# Designing a minibinder against a GNAT family acetyltransferase

The binder covers a surface made of an exposed loop, the helix that follows it and several neighbouring strands, with hydrophobic side chains in the middle and acidic ones along one edge. The target is a GNAT family acetyltransferase from Pseudomonadota, possibly one domain of the full protein.

Target sequence: MKIIQIKSMPEPKIIKELYSLNQDNVPALGSLSTETELEELIKLSDTSMYIFSNNEIIGFLVCFRERSKYHSPNYIFFNNNESKFMYVDRIAIKQNNINKGLGSLLYNKLYKLAALKQLPICCEVNTIPINQISLNFHYKNNFKPVGEYDFDDHSVVYLKKEDHYLNKQQL

The 79-residue starting binder: MEFFGFGQSPEEDRILERLYRAYLEFEAEAKRRDGGRSPKEIFEEFLAKAPEEDREALENNPGLFLALRAAVRRYAARR

Predicted starting complex, target first:
Amino acid sequence: MKIIQIKSMPEPKIIKELYSLNQDNVPALGSLSTETELEELIKLSDTSMYIFSNNEIIGFLVCFRERSKYHSPNYIFFNNNESKFMYVDRIAIKQNNINKGLGSLLYNKLYKLAALKQLPICCEVNTIPINQISLNFHYKNNFKPVGEYDFDDHSVVYLKKEDHYLNKQQL
Amino acid sequence: MEFFGFGQSPEEDRILERLYRAYLEFEAEAKRRDGGRSPKEIFEEFLAKAPEEDREALENNPGLFLALRAAVRRYAARR
Repeated sequence: MKIIQIKSMPEPKIIKELYSLNQDNVPALGSLSTETELEELIKLSDTSMYIFSNNEIIGFLVCFRERSKYHSPNYIFFNNNESKFMYVDRIAIKQNNINKGLGSLLYNKLYKLAALKQLPICCEVNTIPINQISLNFHYKNNFKPVGEYDFDDHSVVYLKKEDHYLNKQQL
Repeated sequence: MEFFGFGQSPEEDRILERLYRAYLEFEAEAKRRDGGRSPKEIFEEFLAKAPEEDREALENNPGLFLALRAAVRRYAARR
């Protein structure tokens, strides 16, 4: 098992697997109409990484920095309210690999990268419909609420993990 | 495949549903007494008068509290 940080666009087979994993997590993740949309998302990202094990991709995340061209309303909340940040746009774990600490594994790698740049980590989690597993996970990891928003069909809480917590967690 | 896992705890869903229904009953009574009160004021009173067990559950589970508050806010917005 290894974590691979994307430094250049992966070969098509890897993109296809990442796309399939994204689509298997819809609607919790935003749907992507094409594999090309995923490629564009990765190009726009500051940090994208995946977990590779037994010739299979079993998890990934995609993150954006402040002042990117990303247009999500949730991203825009942070871009309007934080001067510098690492925004987690999406994280997915393959269904048969959940509850094995792989989300923590990806986040622990991200904490190290964000700590080097002294960046808080930001994300949103559904409150309606409630995503209790994700809320509990983020609170346990010292994410704190910094806002809320009610969309037509769902509600979210905006969460922030301060950079000083990142240094403590790496130990 | 889900973000940080899949689905929600059925027990926590039941707790949220029970608390939300209790709020709706409380809100209906509060509006009968004084229809000019804001949803925020009614919600704060509901929390203050909630049984100790419910207050402790919400304090120990910030996600449950946030979800309840969001449900109440959405209900008020649709009236």

All structures and binding effects described here are computed predictions, not measurements.

At the start, the binder's N-terminal loop lies against target N25, I91 and F137. Its helix 1 meets target I130 and Q132, and its helix 4 runs from target Y139 to the acidic E148 and D150.

## The N-terminal loop and helix 1

Round 1 tries F3N, which ranks about the same as the start and is not kept. Binder F3 packs against target I91, whereas the asparagine hydrogen-bonds to target N25 and pairs its backbone with those of I91 and I93. The pose shifts, and the new polar contacts may simply offset the lost packing.

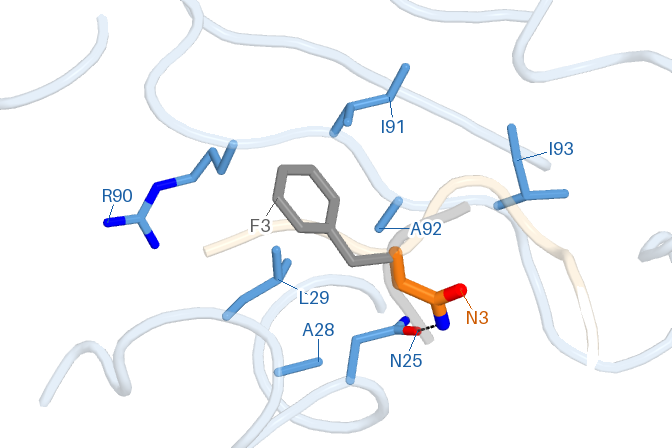
F3N near target N25, I91 and I93, with the old side chain in gray, the new one in orange and target residues in blue. Here and below, any dashes link polar atoms that lie close in one sampled model; the text follows the consensus of the predictions, so the two can differ.

E12I, in round 2, ranks better and becomes the best design so far. The glutamate in helix 1 rests only on target Q132, while isoleucine also reaches I130 in a shifted pose. A branched hydrocarbon is probably a more suitable neighbour for that exposed isoleucine than a carboxylate is.

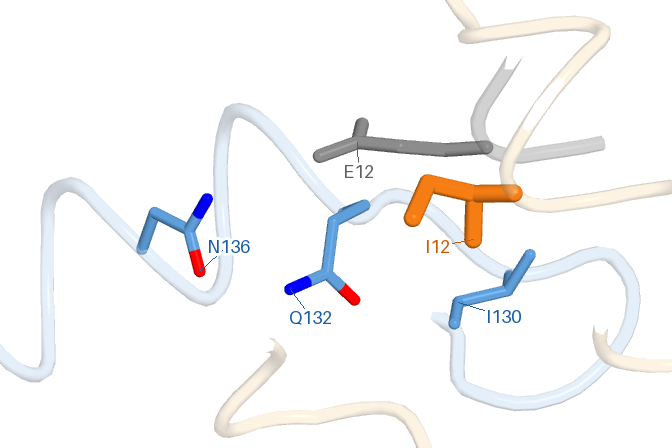
E12I with target I130, Q132 and N136.

Round 3 combines M1K/F3V/G63N and ranks far worse. No reliable pose is predicted, so only the old contacts offer clues. Binder M1 has a backbone hydrogen bond to target E124, F3 sits among target I91, G103, F137 and H138, and G63 in helix 4 lies just within reach of target I130, Q132 and L135. Valine may underfill the ring's site, or asparagine may crowd position 63, but the effects cannot be separated.

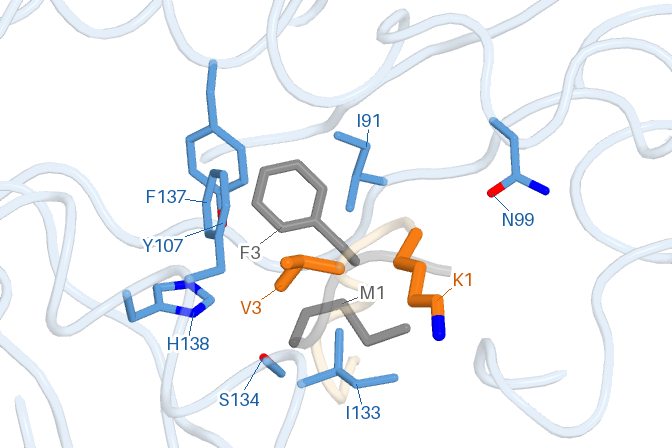
F3V and M1K with target residues including I91, F137 and H138.

## Around the target's I130 loop

With F6Y/A67S in round 4, the design ranks better, and both substitutions are carried forward. Binder F6 only grazes target N131, but tyrosine hydrogen-bonds to N126 and packs along N126, P129, I130 and N131. On helix 4, serine keeps the alanine's contacts with target T127 and I130 and adds a hydrogen bond to the T127 backbone.

Each substitution adds a hydroxyl that finds a partner, which plausibly outweighs the loss of binder Q8's hydrogen bond to the I130 backbone. Either or both could be responsible.

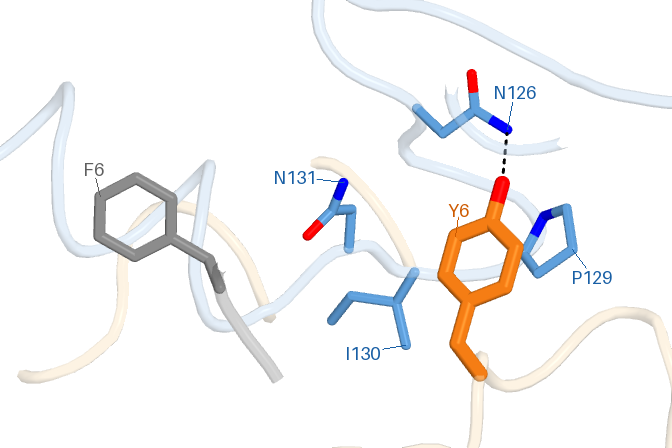
F6Y with target N126, P129, I130 and N131, the old binder laid onto the new pose.

Round 5 tests F3N/G63A, which ranks worse and is dropped. Binder F3, by now resting on target I128, gives way to an asparagine that only skims A28, L29, I91 and A92. The new methyl of A63 packs on target Q132 and L135, and binder F4 gains contacts with I91 and G103 as the pose moves. A likely cost is giving up an aromatic contact without gaining hydrogen bonds.

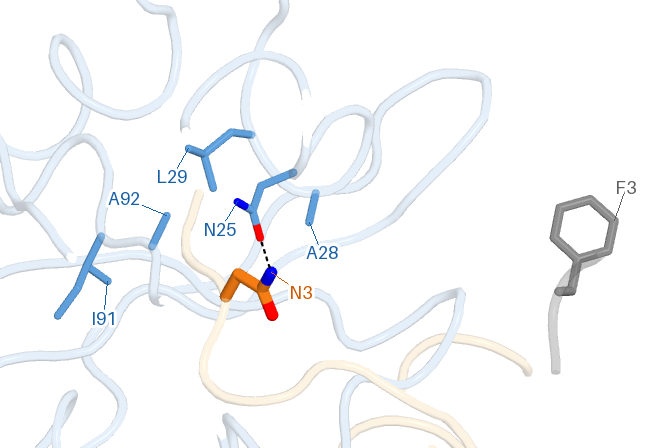
F3N near target A28, L29, I91 and A92, the old binder laid onto the new pose.

E2A/F3N/G63A ranks better than the best design so far in round 6, and all three substitutions are kept. Binder E2 has no consistent partner, whereas A2 packs on target C123, pairs its backbone with E124 and makes a backbone hydrogen bond to S134. In the shifted pose, N3 hydrogen-bonds to target N126, N131 and the A28 backbone, and M1 pairs its backbone with target D89. A63 again lies on Q132 and L135.

Only E2A distinguishes this variant from round 5, so it makes the difference in this background. A small, uncharged residue probably lets the loop settle against the target's strands, bringing N3 to its polar partners. Whether F3N and G63A each help remains untested.

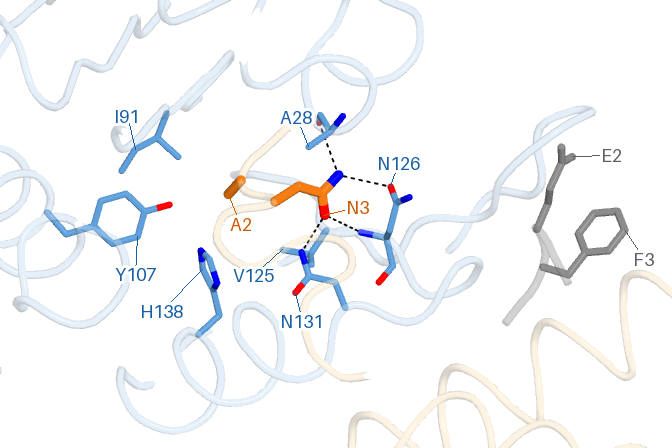
F3N and E2A with target residues including A28, N126 and N131, the old binder laid onto the new pose.

## The margins of the interface

In round 7, E53A leaves the ranking essentially unchanged and is not adopted. Neither residue at this helix 3 position contacts the target consistently, so removing the charge has little to act on.

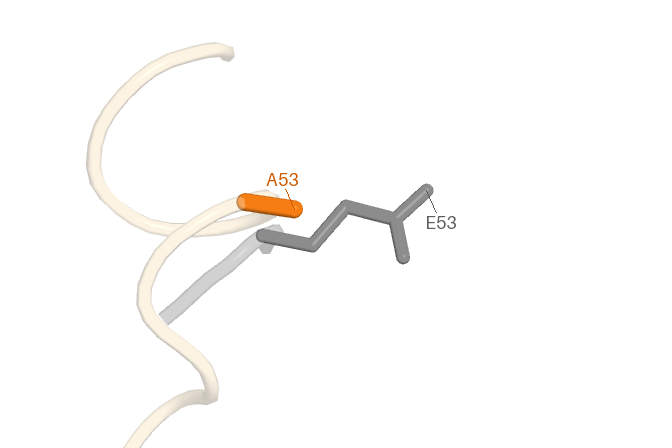
E53A, with no target residue close enough to draw.

Round 8 brings G7K/A77K, which also ranks about level and is set aside. Position 7 has no lasting contact before or after. K77 forms a salt bridge with target D150 that alanine cannot make, but binder Y6 trades target P27 and A28 for N131, and S67 loses its packing on T127. These changes may cancel, or an exposed salt bridge may add little where binder R73 already engages D150.

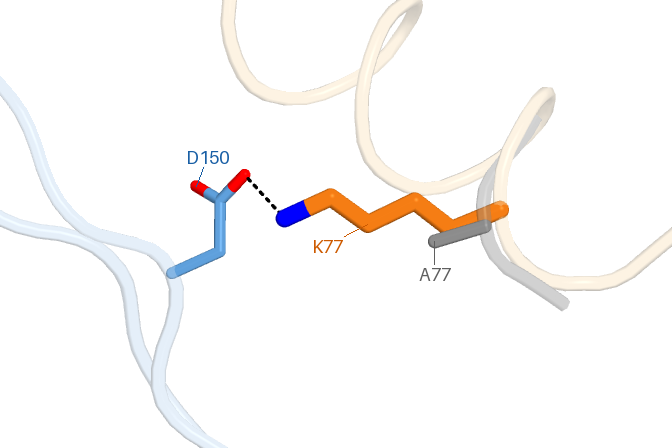
A77K with target D150.

## Helix 1 and positions off the interface

I12L ranks far worse in round 9, so isoleucine stays. Leucine touches the same target residues, I130 and Q132, although binder N61 loses its hydrogen bond to Q132 and Y6 leaves P27. The contacts hardly explain so large a drop. Isoleucine's branch close to the backbone may provide a fit that leucine cannot copy.

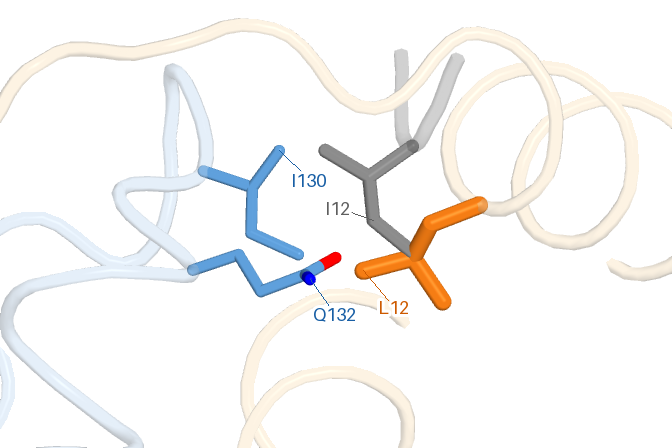
I12L with target I130 and Q132.

Round 10 tries I12Q, and this too ranks far worse. Glutamine keeps target Q132 but loses I130, and binder A63 comes away from Q132. Together with the glutamate and leucine results, this suggests that position 12 needs both hydrophobicity and a particular shape.

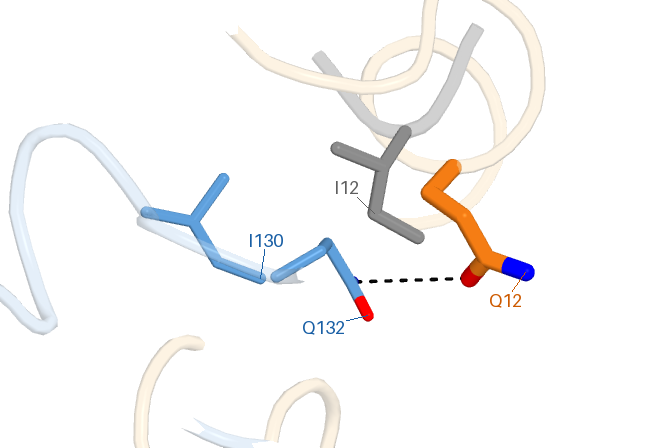
I12Q with target I130 and Q132.

The I15L/P51S/Y75A variant of round 11 ranks worse and is discarded. None of these positions has a steady target contact in either form. Even so, binder I12 loses target I130, while Q8 gains a hydrogen bond to the Q132 backbone. The substitutions may alter the binder's own packing and hence how helix 1 is presented.

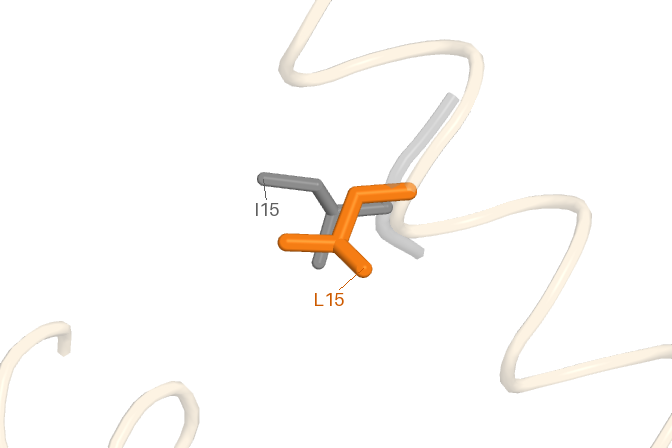
I15L, with no target residue close enough to draw.

## Helix 4 and the loops

In round 12, P62K/L66K ranks far worse and is dropped. Binder P62 and L66 both rest on target Y139, with L66 also covering V157. The lysine variant has no dependable pose, plausibly because this hydrophobic patch is a poor place for charged groups.

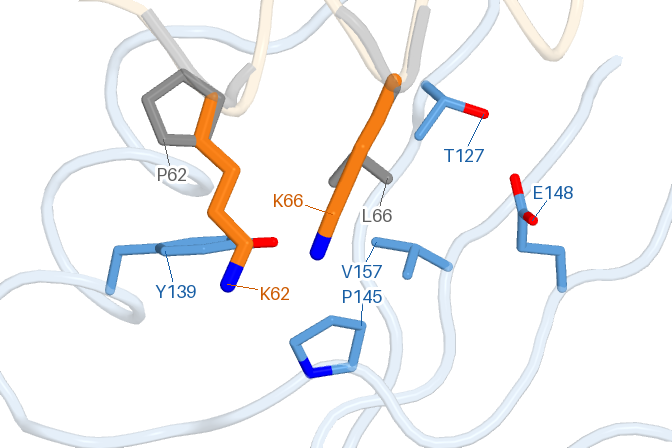
L66K and P62K near target Y139 and V157, the variant laid onto the earlier design's pose.

A2L/L66E follows in round 13, ranks far worse and is not kept. Leucine at position 2 still touches target C123 and reaches R90, I91 and H138, but alanine's backbone hydrogen bonds to E124 and S134 disappear. Binder N3 also loses its bond to the A28 backbone. Meanwhile, E66 retains target Y139 but not V157. Extra bulk may displace the loop and the charge may spoil the hydrophobic patch, with the share of each unknown.

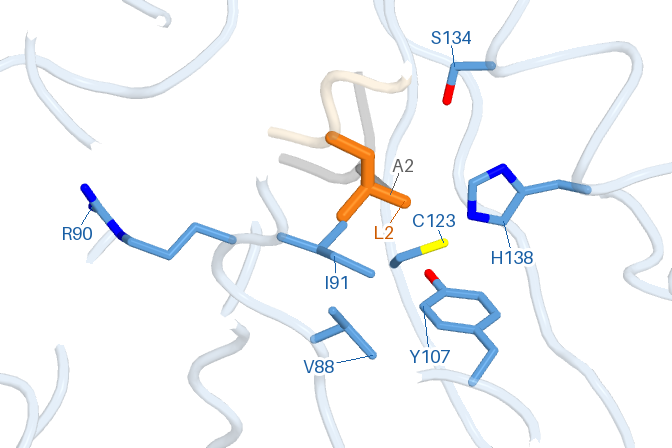
A2L with target residues including R90, I91, C123 and H138.

Round 14 introduces P62A/A70Y/R74S, which ranks far worse and is left behind. No trustworthy pose emerges. In the best design so far, P62 lies on target Y139, and A70 makes only light contact with T127, I128, D150 and S155, where tyrosine may not fit. R74 packs on target I128 and D150 and hydrogen-bonds to S155 and the backbones of F151, D152 and H154. Serine is probably too short to replace that network, though no substitution is isolated here.

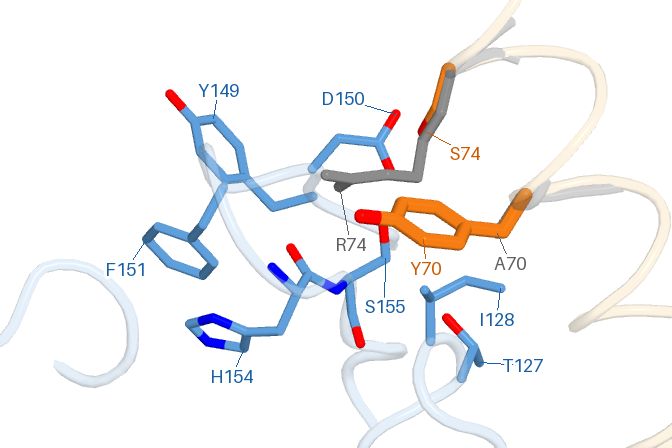
R74S and A70Y near target I128, D150, F151 and S155, the variant laid onto the earlier design's pose.

For G7K/P39L in round 15, the ranking hardly moves, and neither substitution is retained. Unlike the glycine, K7 just brushes target I133, while position 39 in helix 2 has no steady contact as proline or leucine. Such marginal contact is consistent with little change.

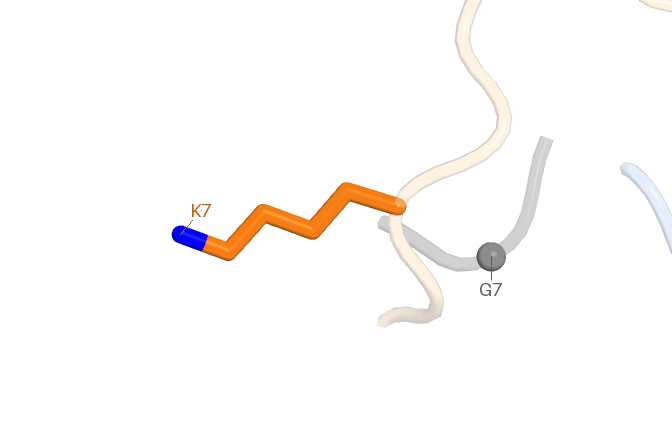
G7K, with no target residue close enough to draw.

## What this target wants from a binder

The best design overall comes from round 6 and carries E2A/F3N/F6Y/E12I/G63A/A67S. It ranks far better than the start, and its interface is predicted with confidence.

Final sequence: MANFGYGQSPEIDRILERLYRAYLEFEAEAKRRDGGRSPKEIFEEFLAKAPEEDREALENNPALFLSLRAAVRRYAARR

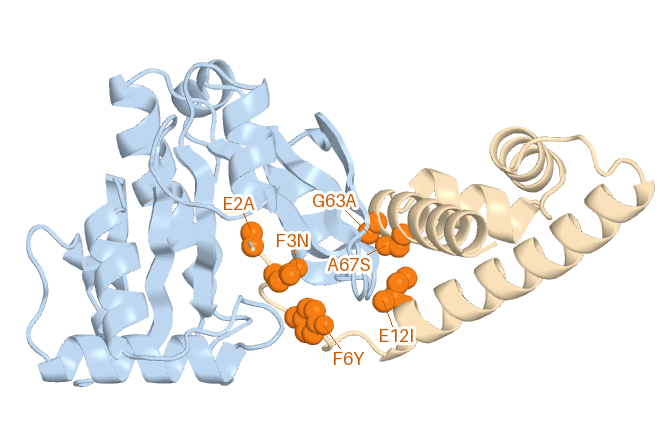
The final complex, with the target in pale blue, the binder in pale orange and side chains that differ from the start as orange spheres.

In the N-terminal loop, the predictions favor alanine at position 2, apparently so that the backbone can pair with target D89 and E124. In that setting, N3 supplies hydrogen bonds to target N126 and N131. The aromatic F4 packs on target I91, F137 and H138, and Y6 on P27 and A28.

In helix 1, they favor isoleucine at position 12, against target I130 and Q132, over glutamate, glutamine or even leucine. Along helix 4, the preferred design has nonpolar P62 and L66 on target Y139, small residues at 63 and 70, and a serine at 67 that reaches the T127 backbone. R69 and R73 supply positive charge at the acidic E148/D150 edge, and R74 hydrogen-bonds to the target loop beyond it.

The predictions argue against bulk at positions 2 and 70, charge at 62 and 66, and shortening R74, though these warnings rest on combined substitutions. Extra lysines at the margins bring no predicted gain, and positions away from the interface are not automatically safe to change.